Review of a minibinder for methyltransferase-like protein 5

Target, methyltransferase-like protein 5: MLKFQHKKVKKLEQILSTLDIFEKPNIALEQYPTPPHIAAHMLHIMAENTGEVEERMVADLGCGCGTLSIAAAICGASMCVGFEIDANALEIAQRNKEDMELENIDFIQCDVQDLSESRWQKAFDTVILNPPFGTKSNKGIDMMFLKTALSLARHTVYSLHKSSTIEHIGKKAKQWNVKMEPLYEMVFNVNKSRKQHKSESRDFQVHLLRFTFPNVIKKS

Starting binder: MSEIEKLIEKLREKGVKVEVEDNRIKVELPSRGIIYILFLDEEFTRKVAASLLRIILSEVSEEE

Predicted complex (target, then binder):
Amino acid sequence: MLKFQHKKVKKLEQILSTLDIFEKPNIALEQYPTPPHIAAHMLHIMAENTGEVEERMVADLGCGCGTLSIAAAICGASMCVGFEIDANALEIAQRNKEDMELENIDFIQCDVQDLSESRWQKAFDTVILNPPFGTKSNKGIDMMFLKTALSLARHTVYSLHKSSTIEHIGKKAKQWNVKMEPLYEMVFNVNKSRKQHKSESRDFQVHLLRFTFPNVIKKS
Amino acid sequence: MSEIEKLIEKLREKGVKVEVEDNRIKVELPSRGIIYILFLDEEFTRKVAASLLRIILSEVSEEE
């Protein structure tokens, strides 16, 4: 029945392509919106593990302009809560939510760091994120986002990470006693201004990772 | 023949370059670049791999 999913993924991608995004991304915040086709494929993969979005409480950490939050809401989340520090990004996210007439999304301005040890601990069935990659001034921020996501999630975390960090994340997952499943890597050439170097330029390489909690038996 | 093998054959029939490596499938797409589908030795990741191959095949067929 729903295993013929290509039309749903393409439709979701088309919808997400209509969303407003950053006009002036903040480099210090590493504001790079999730590409629509990545978001659509990510949510489709979550649908293949059918209990992780539909009718679930979902959090989106560092939601930016709301691409992943909106995708989760369209896929039938009971509620998606998007957490983002940048008020300008949230203004765009709120507009996108309103344009799509979605009611199962809330956006909250906060520093993701403050969610650790908060009342939000274990408040969400599923947590999704495309965190900042942790360049020079933000070193380690991707690990802080991931660790925070793991503290908020009851069941699963889906996270996008730069492919070069996957071995390090694997070591952290073992230290944190969580199971990490790398699902796919997408490699694509994204050049904004240096087209003449595409054969020698470093492609944008991203892994989708799924995290679950081993040895946790839940009465549901 | 496994479902993954059947899907790869269909992609190759559509002219898509597909290479099978140890624990991954490399698919080259003109509009999206290269996708590495990771199907390690676990049931869940194999299901994801088959799902991704079905999506790619549908997208290639629709572009005709």

All structures and outcomes here come from prediction rather than measurement, and real binding may differ.

Candidate 1. Asparagine goes in place of Ser58 and serine in place of Glu62, in the binder's second helix, where both old residues touch target His6. The candidate is predicted to bind about as well as the starting design, which remains the template for further edits. Neither new residue holds a steady contact, suggesting that the His6 contacts contribute little.

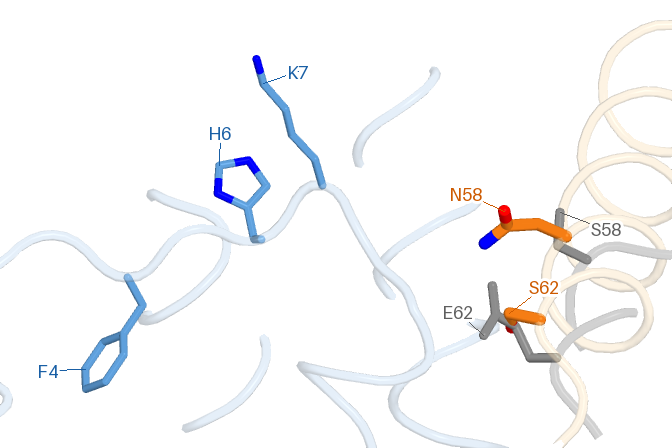
Asparagine in place of Ser58 and serine in place of Glu62, with old side chains gray, new ones orange, and target Phe4, His6 and Lys7 blue. Only one of the repeated predictions is pictured each time, with dashes for its possible hydrogen bonds; a bond that most other predictions lack is treated as absent in the text.

Candidate 2. The binder takes glutamate in place of Arg24, a second-strand residue that grazes target Glu185, and alanine in place of Glu62, which rests against target His6. The calculation strongly disfavors the pair, and the template stays. The binder cannot be placed reliably, so there are no new contacts to interpret. Repulsion between Glu24 and target Glu185 is one possibility, but neither edit is tested alone.

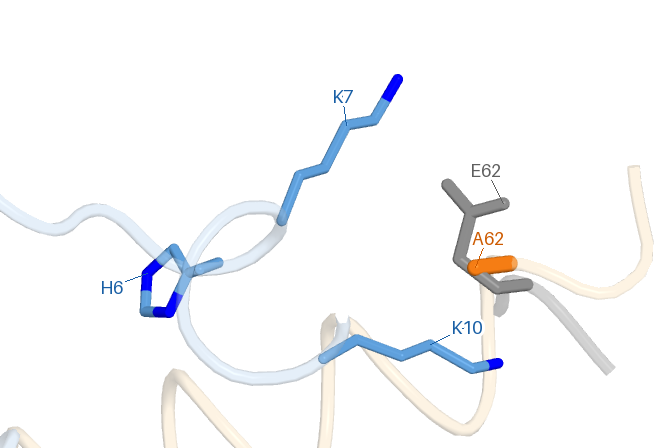
Alanine in place of Glu62, with target His6, Lys7 and Lys10.

Candidate 3. In the second helix, aspartate goes in place of Ser51, which hydrogen-bonds to target His44 and Glu48, and threonine in place of Glu62, beside target His6. Predicted binding is about the same, and neither edit is kept. Asp51 bonds to target His44 and Asn49, while Thr62 has no lasting contact. Exchanging one polar partner for another seems an even trade.

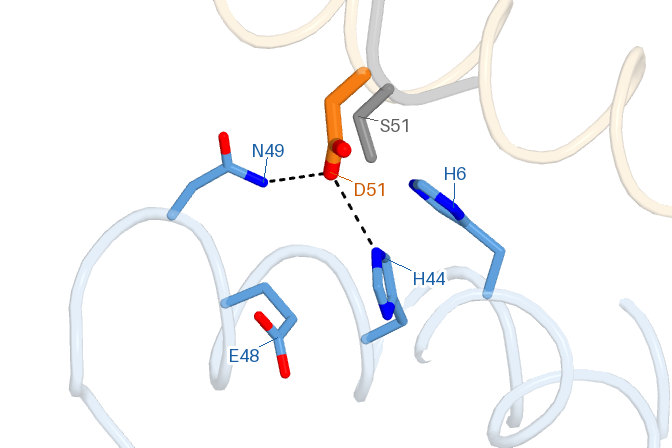
Aspartate in place of Ser51, with target His6, His44, Glu48 and Asn49.

Candidate 4. Aspartate goes in place of Glu42, a loop residue that forms a salt bridge with target Lys179 but lies near target Glu181. Glutamine goes in place of Glu62, next to target His6. The calculation has no real preference, so the template stands. Asp42 loses the bridge and remains near the like charge, while Gln62 brushes target Lys10. The bridge appears dispensable.

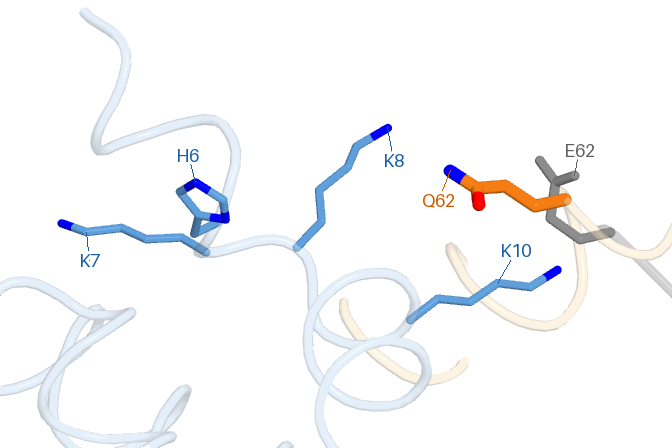
Glutamine in place of Glu62, with target His6, Lys7, Lys8 and Lys10.

Candidate 5. The second helix receives methionine in place of Ile55, which lies against target Val9, His41 and His44, and aspartate in place of Glu62, against target His6. The candidate is predicted to bind no better or worse and is set aside. Met55 covers the same patch, which apparently accepts either hydrophobic side chain. Asp62 gains a salt bridge to target Lys10, while the one from Glu42 to target Lys179 is lost.

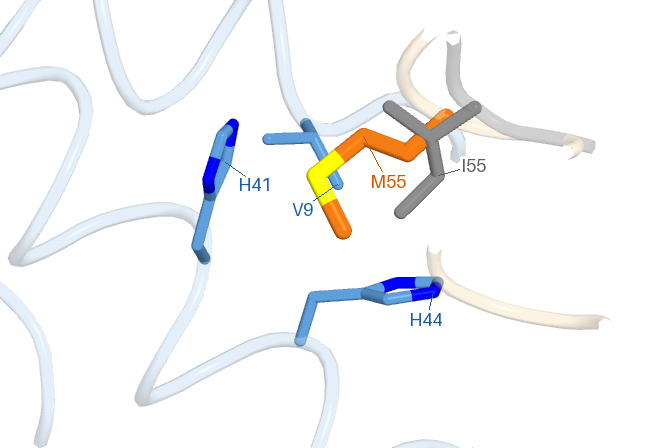
Methionine in place of Ile55, with target Val9, His41 and His44.

Candidate 6. Proline goes in place of Tyr36, a third-strand residue that shares a backbone hydrogen bond with target Glu185 and touches target Val187. Alanine goes in place of Val48, a second-helix residue against target Ile45 and Leu183. The calculation neither favors nor disfavors the result, and the template is unchanged. Yet the strand pairing slips by one residue: binder Ile35 and Ile37 now bond to target Val187 and Glu185, and Pro36 meets target Tyr184. Proline lacks a backbone amide hydrogen, which may discourage the old pairing. Ala48 only skims target Ile45 and Asn49, so gains and losses may cancel.

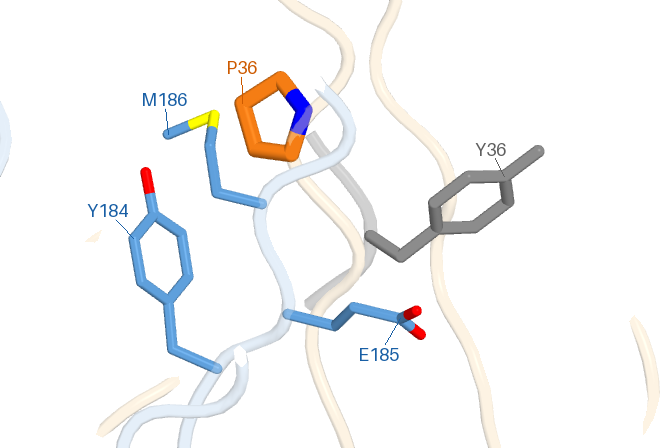
Proline in place of Tyr36, with the old binder overlaid on the new pose and target Tyr184, Glu185 and Met186 drawn.

Candidate 7. The third strand takes leucine in place of Ile34, whose backbone pairs with target Val187, and threonine in place of Leu38, which pairs with target Leu183 and touches target Pro182 and Tyr184. Predicted binding hardly changes, and the edits are dropped. Both backbone pairings survive. Leu34 adds contact with target Val187, and Thr38 bonds to the target backbone at Pro182 and Leu183 but leaves Tyr184. The added contacts may only repay the lost packing.

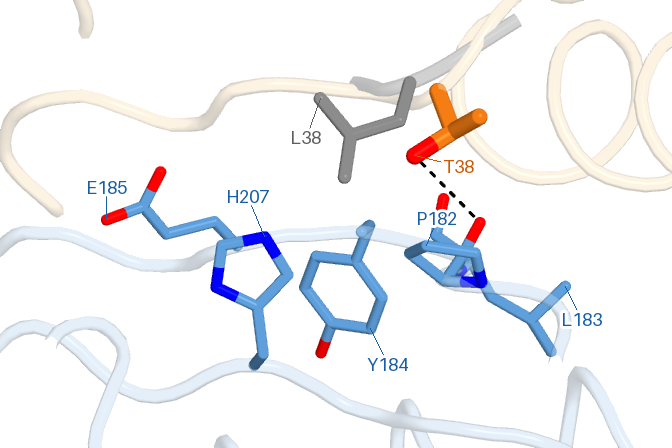
Threonine in place of Leu38, with target Pro182, Leu183, Tyr184, Glu185 and His207.

Candidate 8. On the same strand, leucine goes in place of Tyr36, which lies over target Glu185 and Val187, and methionine in place of Phe39, which has no stable contact. The calculation strongly favors this candidate, and it becomes the template. Leu36 now touches target Tyr184, and Met39 settles among target Pro182, Leu183, Tyr184 and His207. The pairing shifts as in candidate 6: Ile35 bonds to the backbone of target Val187, and here Gly33 also pairs with target Asn189 while Ile34 reaches target Phe188. Because side chains alternate along a strand, a one-residue shift changes which of them face each target surface. The shift brought no gain in candidate 6, so the added packing and pairing probably matter, though neither edit can be credited alone.

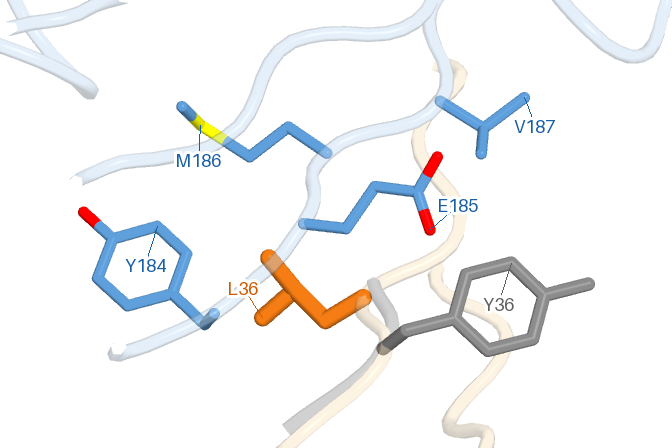
Leucine in place of Tyr36, with target Tyr184, Glu185, Met186 and Val187.

Candidate 9. Leucine goes in place of Ile37, which pairs with and rests on target Glu185, and tyrosine in place of Met39, which contacts target Pro182 through Tyr184 and His207. The candidate is predicted to bind worse and is not kept. Leu37 retains the old contacts. Tyr39 hydrogen-bonds to target His207 but gives up Pro182 and Leu183, and the strand's other end loses target Phe188 and Asn189. A rigid ring may fit less easily than flexible methionine, although the altered branching at position 37 could also contribute.

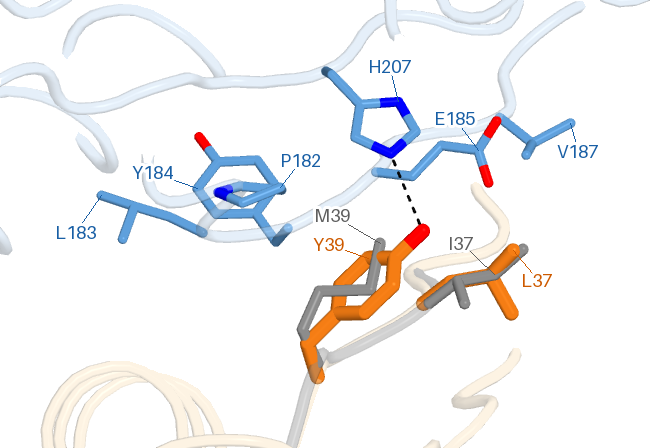
Leucine in place of Ile37 and tyrosine in place of Met39, with target Pro182, Leu183, Tyr184, Glu185, Val187 and His207.

Candidate 10. Asparagine goes in place of Ile37, the partner of target Glu185, and arginine in place of Glu62, which in this template bonds to target His6 and forms a salt bridge with target Lys10. The pair is heavily disfavored by the calculation and is discarded. Asn37 keeps the backbone pairing and adds a hydrogen bond to target Glu185, while Arg62 makes only glancing contact with the old partners. Asparagine generally suits strands less well than isoleucine, and arginine brings a like charge toward target Lys10. Either or both could explain the loss.

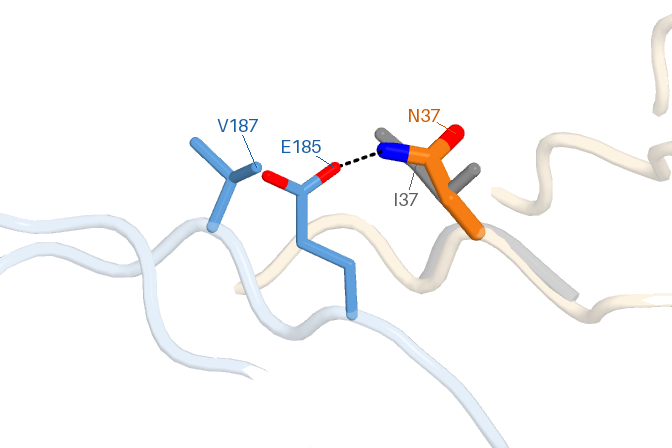
Asparagine in place of Ile37, with target Glu185 and Val187.

Candidate 11. The third strand receives threonine in place of Ile35, which pairs with target Val187 and touches target Val190, and tyrosine in place of Leu36, which touches target Tyr184. The candidate is predicted to bind far better and becomes the template. Thr35 keeps the backbone bond without the Val190 contact. Tyr36 lies against target Tyr184 and Met186 and hydrogen-bonds to target His41, while binder Val48 and Ile55 gain contact with target Tyr184 and Ile45, respectively. This restores the starting residue at position 36, but in the shifted pairing it links the target's strand and helix. That link plausibly helps, though the share due to Thr35 is unknown.

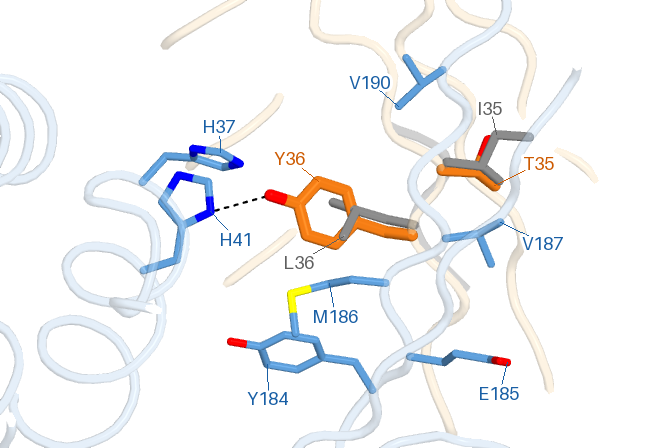
Threonine in place of Ile35 and tyrosine in place of Leu36, with target His37, His41, Tyr184, Glu185, Met186, Val187 and Val190.

Candidate 12. Glutamate goes in place of Ser31, a loop residue with no steady contact, and valine in place of Ile37, opposite target Glu185. Predicted binding is level with the template, which is retained. Glu31 only just reaches target Lys192. Val37 preserves the contacts of isoleucine, probably because both are beta-branched residues suited to a strand.

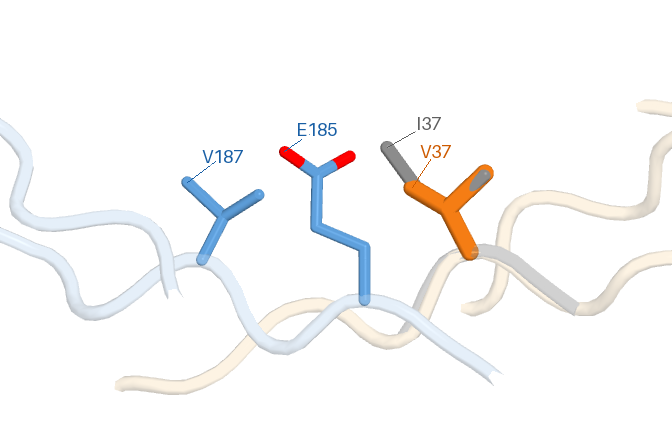
Valine in place of Ile37, with target Glu185 and Val187.

Candidate 13. The edits are glutamate in place of loop residue Ser31 and alanine in place of helix residue Ser58, neither of which steadily touches the target in this template. The calculation is indifferent, and neither is carried forward. Glu31 finds no partner, while Ala58 meets target Leu2 and His6. As in candidate 1, contact with this end of the target seems to count for little.

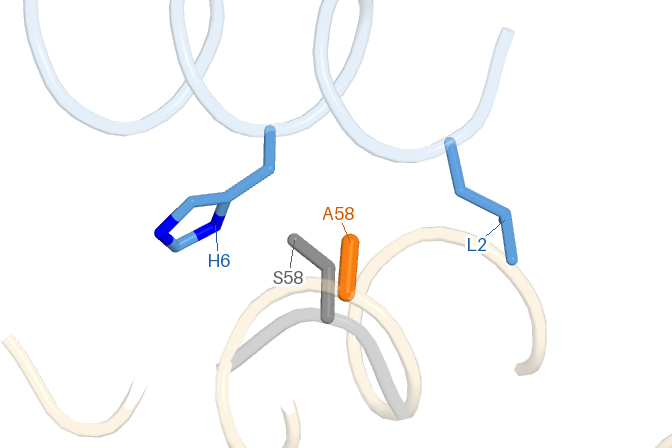
Alanine in place of Ser58, with target Leu2 and His6.

Candidate 14. Alanine goes in place of Tyr36, which contacts target His41, Tyr184 and Met186, and valine in place of Ile37, against target Glu185. The candidate is predicted to bind far worse, so the template holds. Ala36 merely brushes target Glu185 and Met186, while Val37 keeps the old contacts. Since valine was tolerated in candidate 12, the likely cause is the loss of the tyrosine's packing and hydrogen bond.

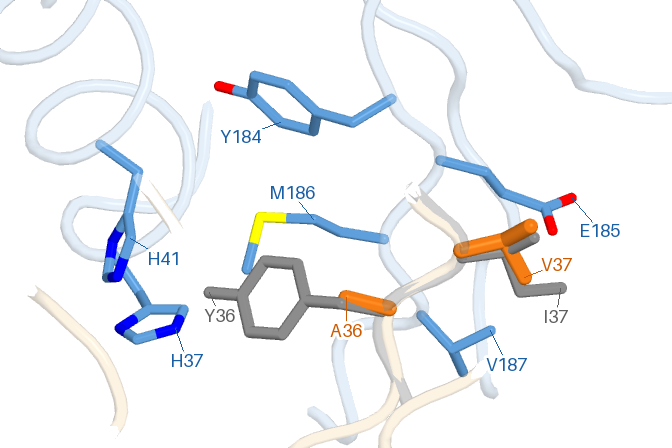
Alanine in place of Tyr36 and valine in place of Ile37, with target His37, His41, Tyr184, Glu185, Met186 and Val187.

Candidate 15. Valine in place of Ile37, beside target Glu185, comes with leucine in place of Phe44, a second-helix residue against target Thr50, Leu183 and Arg210. Neither favored nor disfavored by the calculation, the pair is left out. Val37 behaves as before, and Leu44 keeps target Leu183 and Arg210 but loses Thr50, with other contacts traded elsewhere. An aromatic ring appears unnecessary at position 44.

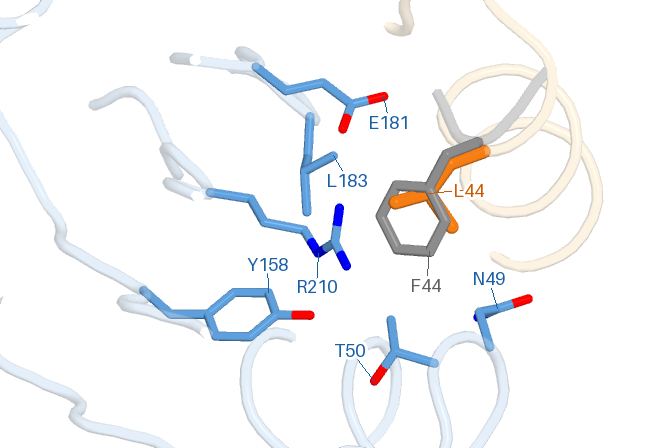
Leucine in place of Phe44, with target Asn49, Thr50, Tyr158, Glu181, Leu183 and Arg210.

Candidate 16. Valine in place of Ile37, beside target Glu185, is joined by glutamine in place of Glu64, at the binder's tail and without a stable contact. The candidate is predicted to bind about equally well, and the template stays. Contacts at both positions are unchanged, consistent with a conservative strand edit and a tail outside the interface.

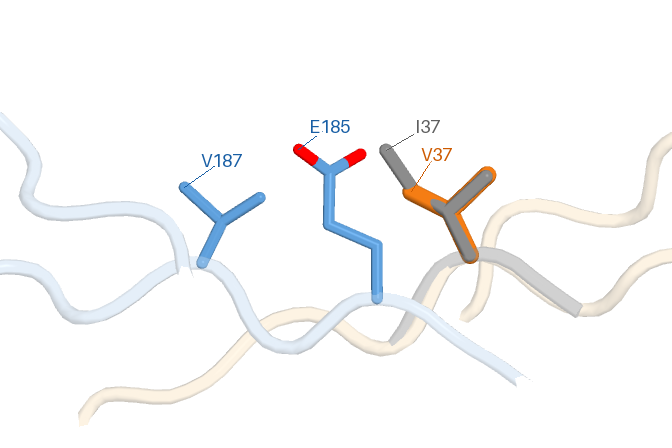
Valine in place of Ile37, shown beside target Glu185 and Val187.

Candidate 17. The third strand takes valine in place of Ile34, which touches target Met186 and Phe188, and histidine in place of Tyr36, which contacts target His41, Tyr184 and Met186. The calculation strongly disfavors the candidate, and it is not adopted. Val34 keeps the same partners. His36 touches and hydrogen-bonds to target Tyr184 but loses His41 and Met186, and binder Val48 and Ile55 lose some packing. The smaller, more polar ring probably cannot span the site, though a cost from Val34 is not excluded.

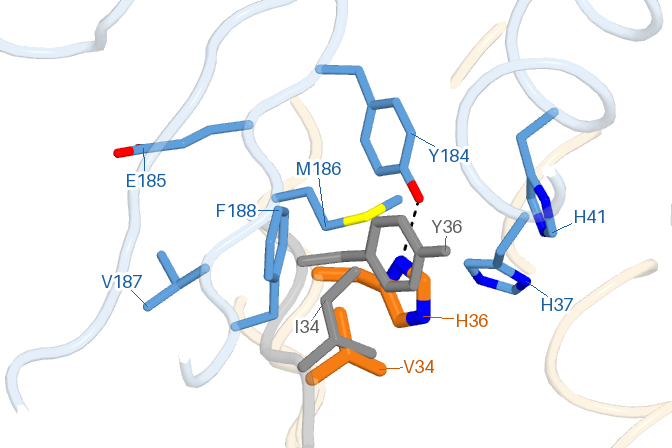
Valine in place of Ile34 and histidine in place of Tyr36, with target His37, His41, Tyr184, Glu185, Met186, Val187 and Phe188.

The best design overall is candidate 11, which has a confidently modelled interface and is predicted to bind far better than the start. Its net edits are threonine in place of Ile35 and methionine in place of Phe39.

Final binder: MSEIEKLIEKLREKGVKVEVEDNRIKVELPSRGITYILMLDEEFTRKVAASLLRIILSEVSEEE

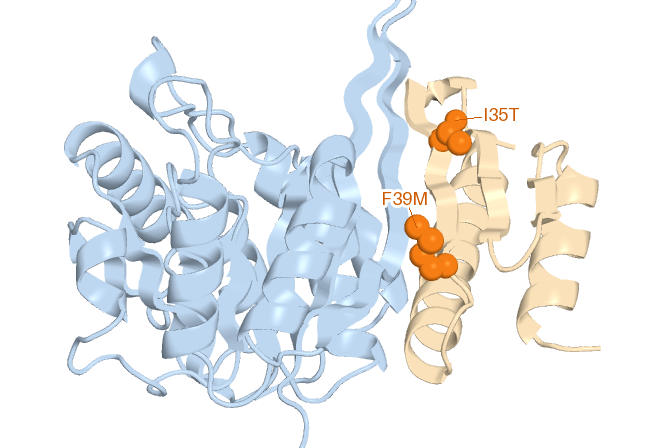
The whole final complex, with the target pale blue, the binder pale orange and the side chains that differ from the start as orange spheres.

The predictions favor a binder that lays a strand alongside the target's own, with binder Gly33, Thr35 and Ile37 pairing through the backbone with target Asn189, Val187 and Glu185. In that alignment they favor tyrosine at position 36, long enough to lie on target Tyr184 and Met186 while bonding to His41. They also favor a flexible hydrophobic side chain such as methionine at 39, against target Leu183, Tyr184 and His207. Isoleucine or valine serves at 37, and Ile34 covers target Met186 and Phe188.

The binder's second helix supplies hydrophobic side chains at 44, 48, 52 and 55, facing a target surface that includes Val9, His41, Ile45, Leu183 and Tyr184. Leucine is tolerated at 44, as is methionine at 55 in the starting design. Adjusting peripheral contacts at binder positions 31, 42, 51, 58, 62 and 64 brings no predicted gain. The predictions argue against alanine or histidine at 36. With less certainty about which edit is responsible, they also argue against asparagine at 37 with arginine at 62, leucine at 37 with tyrosine at 39, and glutamate at 24 with alanine at 62.